Researcher: The surface this nanobody covers combines a helical stretch, neighbouring strands and a proline-bearing loop. It belongs to an ABM domain-containing protein from Aspergillus.

The target sequence is: MSSGEFYNIVKLVPKPGKFNEVVEAFKTLSKYVEANEPKTQIYYAVQPYNTEELVIVEKYTDTENLKAHASTPEFKAFSKAIGPCLAQPPQMQRGGFVAGFAGRSKL

The starting nanobody is: QVQLVESGGGLVQPGGSLRLSCAASGFTSDELFSYAMGWFRQAPGQGLEAVAAIFELLGMTYYADSVKGRFTISRDNSKNTLYLQMNSLRAEDTAVYYCAASLNWNTDSGSTIDYWGQGTLVTVSS

The predicted pose of the binder on its target:
């Protein structure tokens, strides 16, 4: 199947005491992605309140964009750093846009 | 038509080794990259258990505690083939092993799995 734009939603559940290490690793990676991967349209994480879980929302232009992102030394360094920190395997979901907006022009 | 076909099962003595293969057809290599792939097993009279998984797009692997250090999952993307190297086999490893691929992976069960193979039997017995 040919890919168009799609979203990934990834949940990471760090081991007790490892949440901040995962957050810092994600901060480093997200700065790199913002500066260097203009085809990656959305790339951020939120912490659901009262959890030590990280929910990452990503939007790619196509599977070629995702493959390029996943092949970078910076992404590989992220994966290597956080793998030992996780209490369980990542949860992942792939989806398409349904409705809504992300971001607004200046008010 | 998407298909997953397992092979490599059989009868083996305790302490022995087997290598399972799962050939994925009907995917382009670009499509398959997005899929988490893995192995589940079901022993007689037991529920389905996740054994190992590769999340290629995340660069991560998972192993059940019961197989850590004995089993190794790997994936050859040029051949669209998933492998499970099973070493130091024990009687409790006897099960039907199923290959799985999915864009959505909630790790507790197989309920979110998009595609299943038909299974290959591994019997560990003296």
């Amino acid at each position: 199947m040919s890919s168009g734009e799609f979203y990934n939603i990834v949940k990471l559940v760090p081991k007790p005491g490892k949440f901040n290490e995962v957050v810092e690793a994600f901060k480093t990676l997200s700065k790199y992605v913002e500066a260097n991967e203009p085809k990656t349209q959305i790339y951020y994480a939120v912490q659901p309140y009262n959890t030590e879980e990280l929910v990452i929302v990503e939007k790619y232009t196509d599977t070629e964009n995702l493959k390029a992102h996943a092949s970078t030394p910076e992404f590989k360094a992220f994966s290597k750093a956080i793998g030992p920190c996780l209490a369980q395997p990542p949860q992942m979901q792939r989806g398409g846009f349904v409705a809504g907006f992300a971001g607004r022009s200046k008010l | 038509q998407v298909q997953l076909v397992e092979s490599g099962g059989g009868l083996v003595q305790p302490g022995g080794s087997l290598r399972l293969s799962c050939a994925a057809s009907g995917f382009t290599s670009d499509e398959l990259f997005s899929y988490a792939m893995g192995w589940f097993r079901q022993a007689p009279g037991q529920g389905l258990e996740a054994v190992a998984a590769i999340f290629e797009l995340l660069g991560m692997t998972y192993y059940a505690d019961s197989v850590k250090g004995r089993f190794t999952i790997s994936r050859d993307n040029s051949k669209n083939t998933l492998y499970l190297q099973m070493n130091s086999l024990r009687a409790e490893d006897t099960a039907v092993y199923y290959c799985a691929a999915s864009l959505n992976w909630n790790t507790d069960s197989g309920s979110t799995i998009d595609y299943w193979g038909q299974g290959t039997l591994v019997t560990v017995s003296s």

How do they meet?

Modeller: All structures and binding effects here are computed by a model, not measured. Numbering runs sequentially along each chain, with no antibody scheme.

In the binder's CDR1, Asp30 forms a salt bridge with target Lys67, Phe33 lies against target Leu66, Lys67 and Ala70, and Ser34 hydrogen-bonds to target Arg94. CDR2 lays Phe55, Leu57, Leu58, Met60 and Tyr62 across a largely hydrophobic target patch that includes Val10, Ile82, Pro89, Pro90 and Met92. CDR3 meets target Pro89 and the strand from Met92 to Arg94.

Researcher: The first trial is p.Gly59Glu, in CDR2, where glycine only grazes target Phe75 and Ser79. What happens?

Modeller: It scores above the start and becomes the best design so far. Glu59 forms a salt bridge with target Lys76. Nearby, binder Leu57 trades target Met92 for Ala70, binder Leu58 trades target Val10 for Phe75, and binder Met60 gains target Ser79. The benefit could come from the charge pair or from this resettling toward the helices.

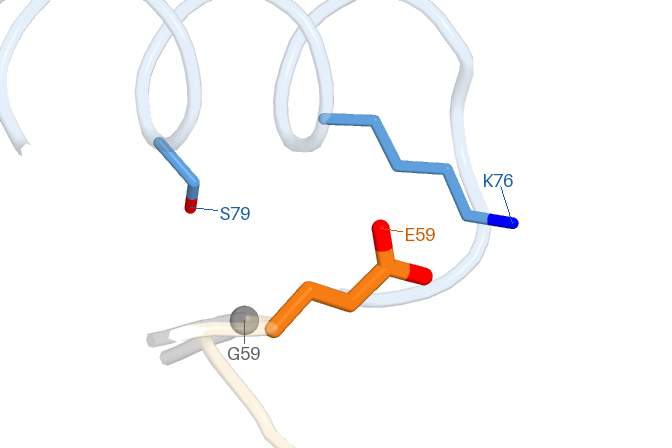
The mutation p.Gly59Glu, with the old residue gray, the new side chain orange, and target Lys76 and Ser79 blue. Here and below, any dashes link polar atoms that lie close in one sampled model; some don't hold up in repeat predictions, and the text doesn't count them.

Researcher: Binder Leu58 now touches target Phe75 and Pro90, with a backbone hydrogen bond to Ser79. What about p.Leu58Ala?

Modeller: By the model, this is less likely to bind than the best design so far, so leucine stays. Ala58 holds no stable contact, and binder Phe55 loses target Met92. A methyl group is probably too short to reach the hydrophobic surface.

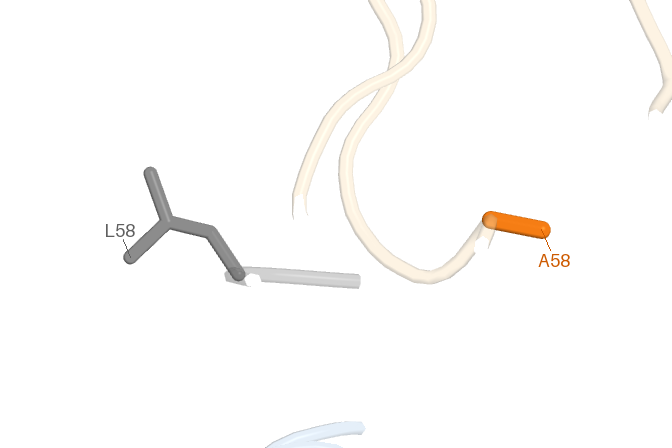
The mutation p.Leu58Ala, with the old binder laid onto the new pose and no target residue near enough to draw.

Researcher: Its neighbour Leu57 rests against target Leu66 and Ala70. How does p.Leu57Phe fare?

Modeller: It scores below the best design so far and is dropped. Phe57 meets target Met92 instead of those helical residues, and binder Leu58 loses target Phe75. The rigid ring seems to fit poorly where the branched leucine sits, disturbing its neighbour as well.

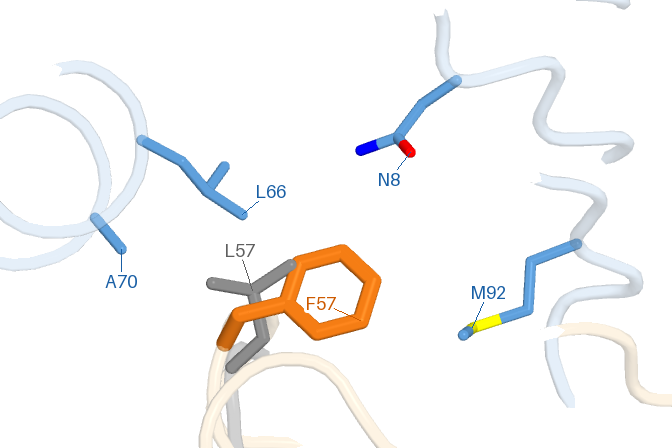
The mutation p.Leu57Phe among target Asn8, Leu66, Ala70 and Met92.

Researcher: And p.Leu58Trp, replacing the leucine that contacts target Phe75, Pro90 and Ser79?

Modeller: The model rates it more likely to bind, making it the best design so far. Trp58 keeps those contacts, including the backbone hydrogen bond, and adds target Val10 and Phe78. Binder Leu57 gains target Phe75, while binder Phe55 loses target Pro90. The broad indole ring probably fills the hydrophobic pocket between helix and strand more fully than leucine does.

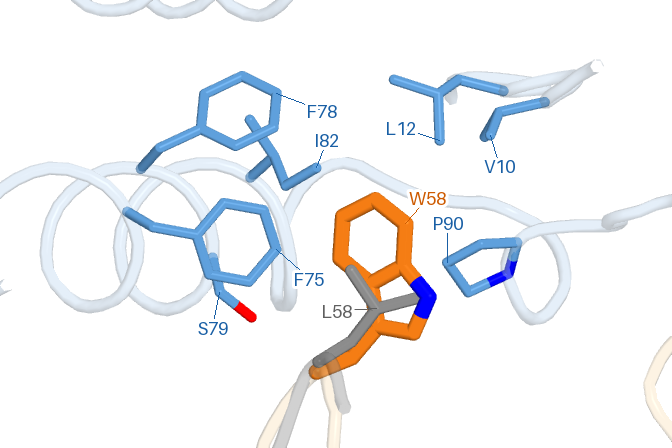
The mutation p.Leu58Trp with target residues including Val10, Phe75, Phe78 and Pro90.

Researcher: So we carry p.Leu58Trp+p.Gly59Glu. In CDR3, Leu103 only brushes target Met92 and Arg94. What does p.Leu103Arg do?

Modeller: It scores about level and is not kept. Arg103 lies against target Arg94, bringing two positive charges together. Added contact and repulsion may offset each other.

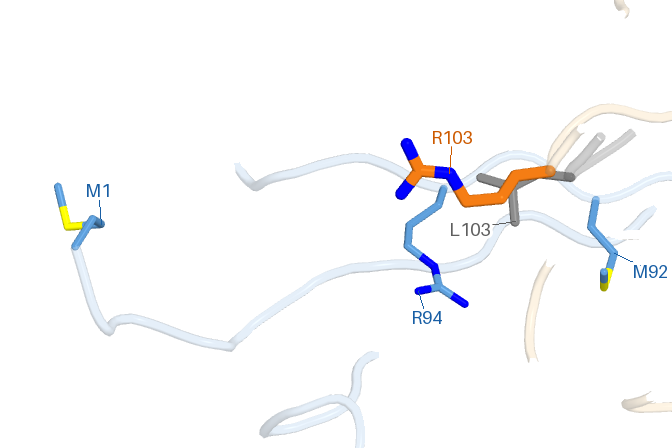
The mutation p.Leu103Arg near target Met1, Met92 and Arg94.

Researcher: Next, p.Glu59Gly restores glycine in place of the glutamate paired with target Lys76. What follows?

Modeller: The prediction hardly moves, and Glu59 stays. Gly59 has no lasting target contact, so the salt bridge looks dispensable here. Perhaps Trp58 now holds the loop well enough without it: a mutation's value can depend on its neighbours.

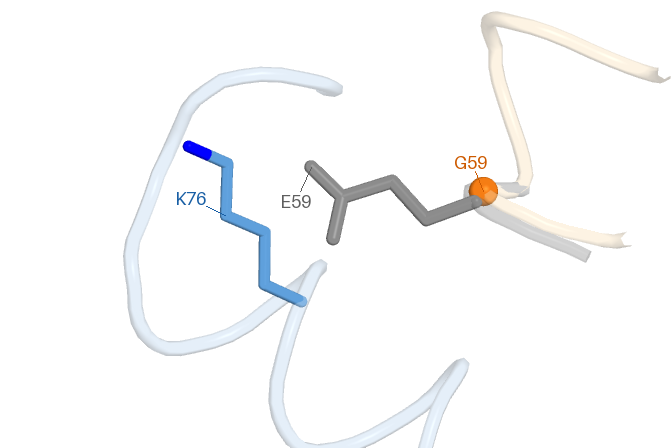
The mutation p.Glu59Gly beside target Lys76.

Researcher: In CDR1, Glu31 touches target Met1 and hydrogen-bonds to its backbone. What comes of p.Glu31Ile?

Modeller: The two designs score much alike, so glutamate remains. Ile31 makes no persistent contact with the target. Chain ends are often mobile, which may explain why a bond to the target's first residue is worth little.

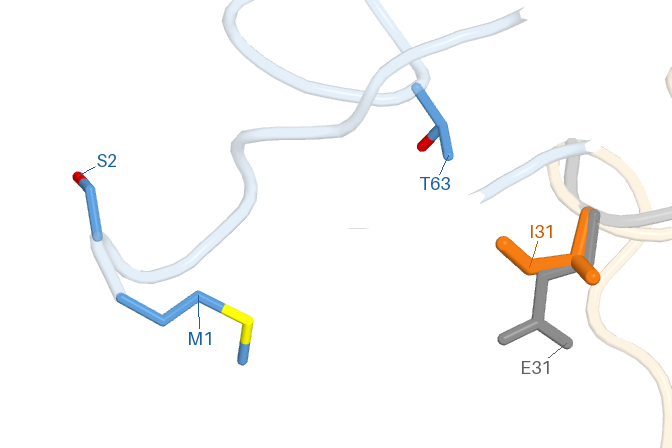
The mutation p.Glu31Ile with target Met1, Ser2 and Thr63.

Researcher: In the best design so far, Trp105 of CDR3 just skims target Pro89. How about p.Trp105Val?

Modeller: Predicted binding is essentially unchanged, and the mutation is left out. Val105 makes a backbone-to-backbone hydrogen bond with target Met92, as tryptophan does in the starting design. Such a bond needs no particular side chain, and the large ring apparently adds little here.

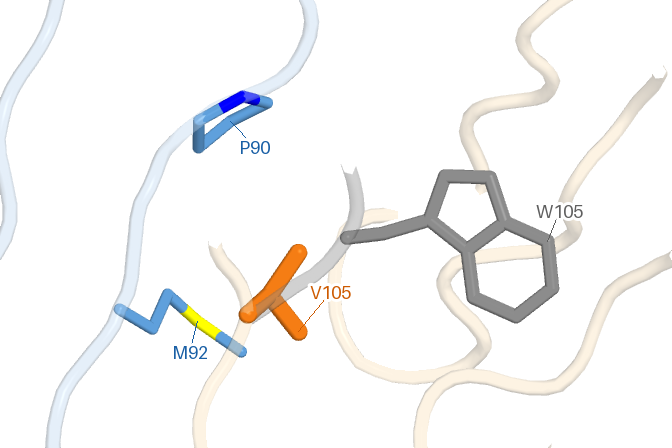
The mutation p.Trp105Val beside target Pro90 and Met92.

Researcher: Binder Ser34 hydrogen-bonds to target Arg94. What is the result of p.Ser34Thr?

Modeller: Roughly a tie, so serine stays. Thr34 preserves the hydrogen bond and also reaches target Leu66. Both residues offer a hydroxyl, and the extra methyl probably buries too little surface to matter.

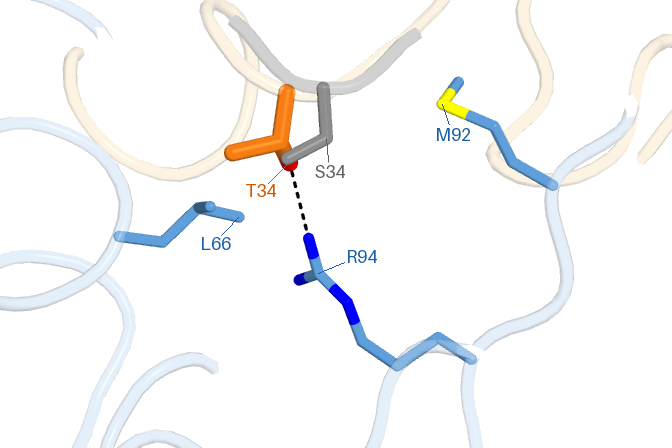
The mutation p.Ser34Thr with target Leu66, Met92 and Arg94.

Researcher: Binder Trp58 sits among target Val10, Phe75, Phe78 and Pro90, with its backbone bond to Ser79. What happens with p.Trp58Glu?

Modeller: It scores far below the best design so far and is discarded. The model cannot place this binder reliably, so no new contacts can be described. The likely cause is losing the ring while putting a negative charge, which is costly to strip of water, into a hydrophobic pocket.

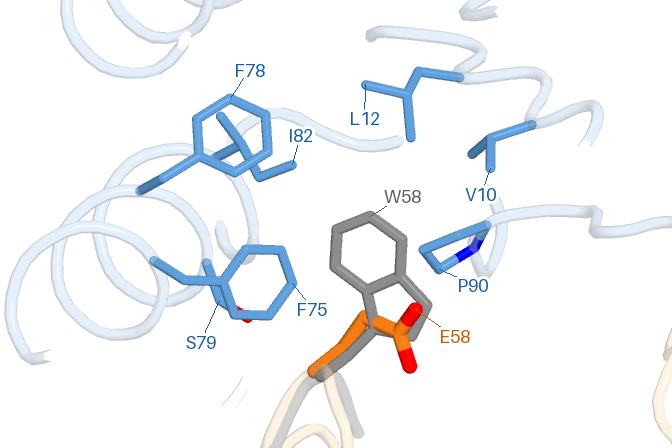
The p.Trp58Glu variant laid onto the earlier design's pose, with target residues including Val10, Phe75, Phe78 and Pro90.

Researcher: And p.Glu59Asp, which shortens the binder side chain that pairs with target Lys76?

Modeller: It is about as likely to bind, by the model, and is not adopted. Asp59 keeps the charge but has no stable contact, presumably for lack of reach. This agrees with the glycine result alongside Trp58.

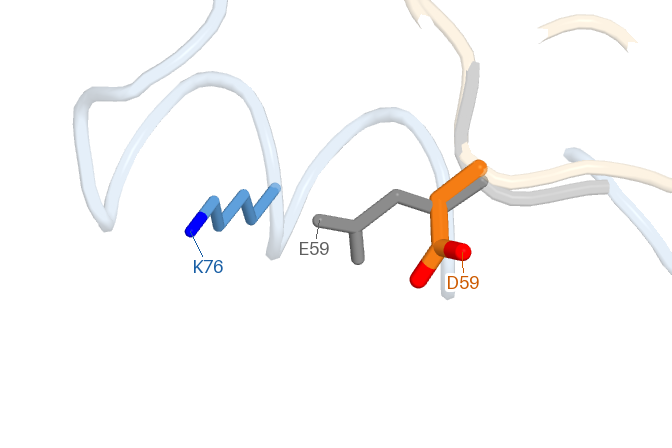
The mutation p.Glu59Asp near target Lys76.

Researcher: Thr107 in CDR3 leans on target Pro89. Where does p.Thr107Leu land?

Modeller: About even with the best design so far, which keeps threonine. Leu107 touches the same proline and nothing new, so its extra hydrophobic bulk seems to go unused.

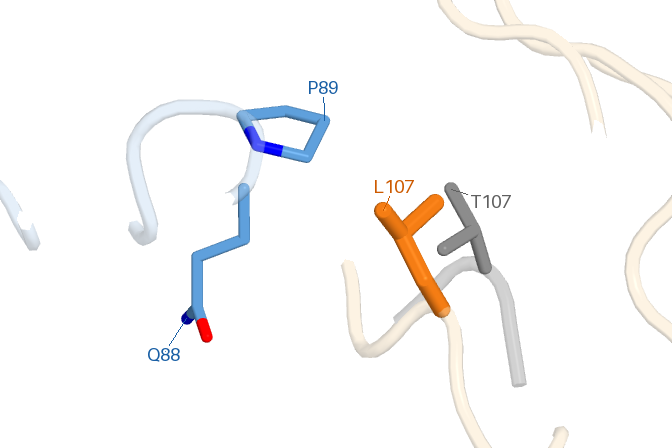
The mutation p.Thr107Leu beside target Gln88 and Pro89.

Researcher: Also in CDR3, Asn104 now makes only glancing contact with target Gln91, Met92 and Gln93. What does p.Asn104Trp give?

Modeller: A design far less likely to bind, according to the model, so asparagine stays. Trp104 lies against target Met92, and the binder's pose shifts. There is probably too little room beside this strand to fit an indole without displacing the binder.

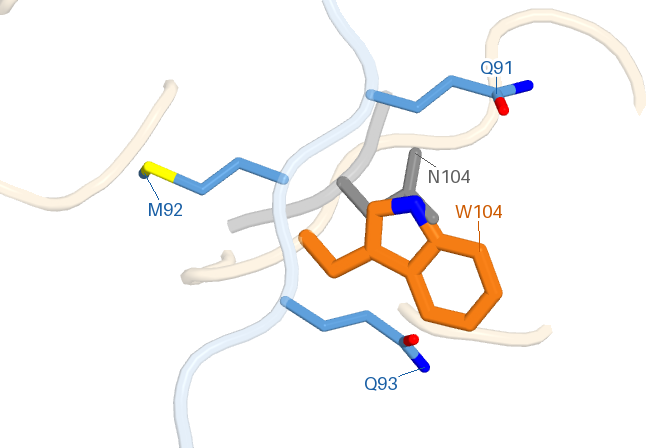
The mutation p.Asn104Trp along target Gln91, Met92 and Gln93.

Researcher: What about p.Trp58Tyr, changing the binder ring that meets target Val10, Phe75, Phe78 and Pro90?

Modeller: It scores on a par with tryptophan, which is retained. Tyr58 touches target Phe75, Pro90 and Met92, giving up Val10, Phe78 and the bond to Ser79. Binder Tyr62 also gains target Pro90. Another large aromatic can apparently serve through somewhat different contacts.

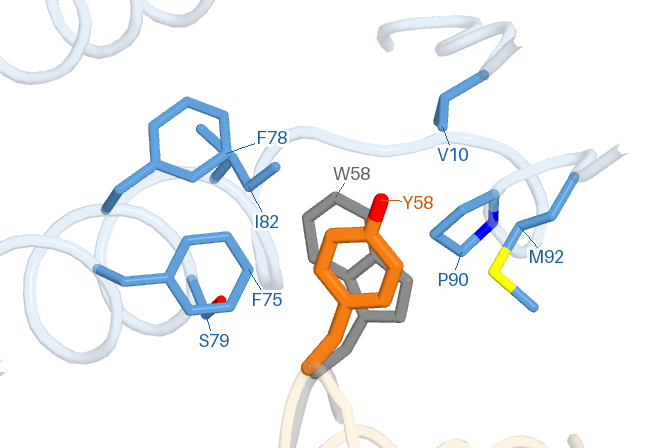
The mutation p.Trp58Tyr with target residues including Phe75, Phe78, Pro90 and Met92.

Researcher: With p.Glu59Gln, the binder's salt-bridge partner for target Lys76 becomes neutral. How does that compare?

Modeller: There is no clear predicted difference, and Glu59 is carried on. Gln59 still rests against the lysine, without the salt bridge. Again the charge seems to matter little once Trp58 is present.

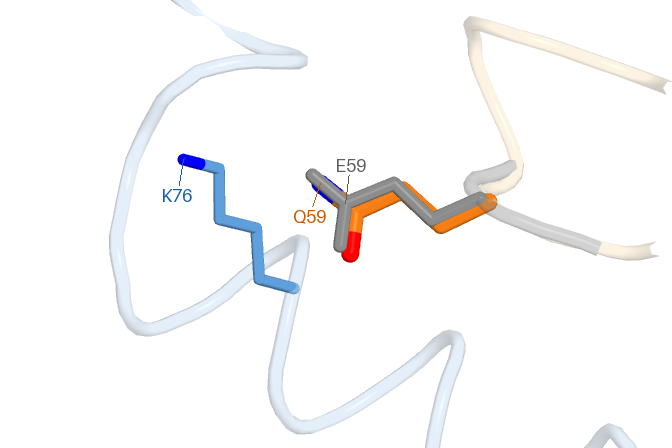
The mutation p.Glu59Gln next to target Lys76.

Researcher: Met60 in CDR2 spans target Ser79, Ile82, Leu86 and Pro90. What of p.Met60Leu?

Modeller: It scores about the same, so methionine remains. Leu60 retains only target Pro90, which binder Tyr62 now touches too. The contacts do not readily explain why losing the others costs so little.

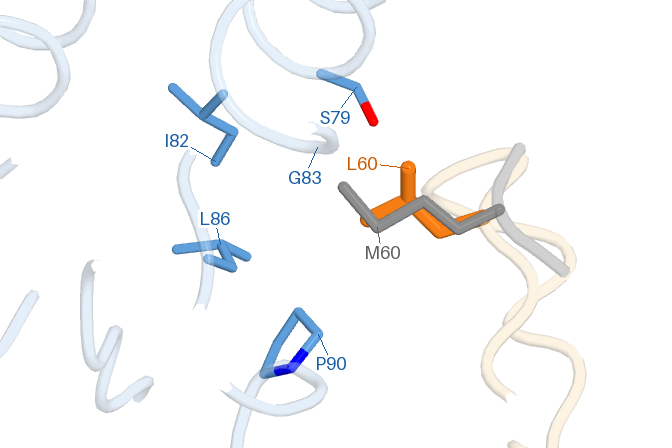
The mutation p.Met60Leu among target Ser79, Ile82, Gly83, Leu86 and Pro90.

Researcher: And p.Asn104Ser, at the binder asparagine that lightly meets target Gln91, Met92 and Gln93?

Modeller: This scores above the best design so far and takes its place. Ser104 settles against target Gln91. A smaller polar side chain may let CDR3 sit more comfortably along the strand, which would also fit the tryptophan result at this position.

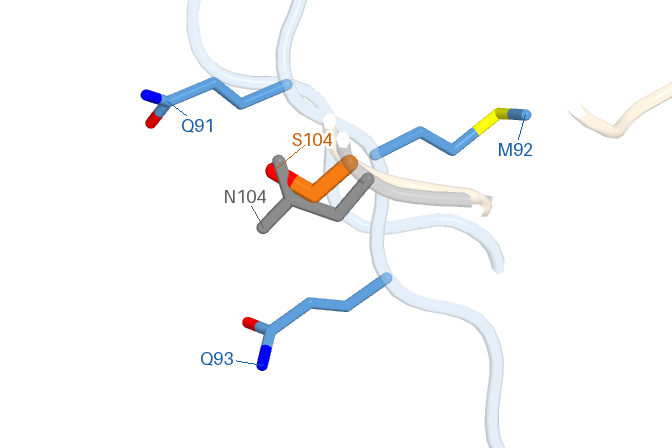
The mutation p.Asn104Ser along target Gln91, Met92 and Gln93.

Researcher: On that design, p.Trp58Asn replaces the ring lying among target Val10, Phe75, Phe78 and Pro90. What is predicted?

Modeller: The variant falls far below the best design so far, and Trp58 stays. No dependable binding arrangement emerges. Asparagine is uncharged, so charge is probably not the whole problem with glutamate here: neither polar side chain can replace the ring's hydrophobic surface.

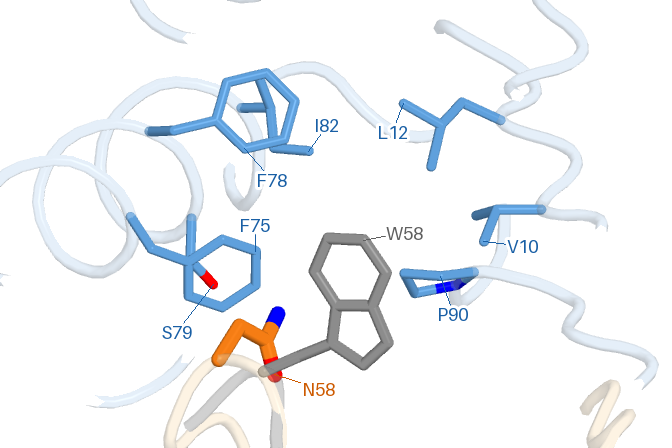
The p.Trp58Asn variant laid onto the earlier design's pose, with target residues including Val10, Phe75, Phe78 and Pro90.

Researcher: Which design comes out best overall?

Modeller: The one carrying p.Leu58Trp+p.Gly59Glu+p.Asn104Ser. It scores far above the start, and its interface is predicted with moderate confidence.

Its sequence is: QVQLVESGGGLVQPGGSLRLSCAASGFTSDELFSYAMGWFRQAPGQGLEAVAAIFELWEMTYYADSVKGRFTISRDNSKNTLYLQMNSLRAEDTAVYYCAASLSWNTDSGSTIDYWGQGTLVTVSS

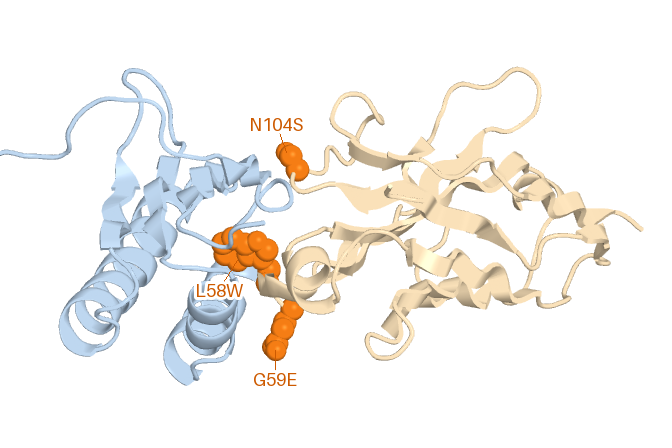
The whole final complex, with the target pale blue, the binder pale orange, and side chains that differ from the start as orange spheres.

Researcher: What does this target want from a binder?

Modeller: Above all, the predictions favor a large aromatic at binder position 58, facing the target pocket of Val10, Phe75, Phe78 and Pro90. Tryptophan and tyrosine score similarly, leucine below tryptophan, and alanine below leucine. At binder position 57 they favor leucine over phenylalanine against the target helices, and at 104 a small residue, serine, beside target Gln91.

Binder Glu59, opposite target Lys76, helps alongside Leu58 but appears replaceable alongside Trp58. Binder positions 31, 34, 60, 103, 105 and 107 each tolerate the substitution tried, without gain. Binder Asp30 and Phe33 keep contact with target Lys67, and binder Phe55 with target Pro89, though no trial tests their importance.

The clearest things to avoid, by these predictions, are a charged or small polar residue such as glutamate or asparagine at binder position 58, and a bulky ring like tryptophan's at 104.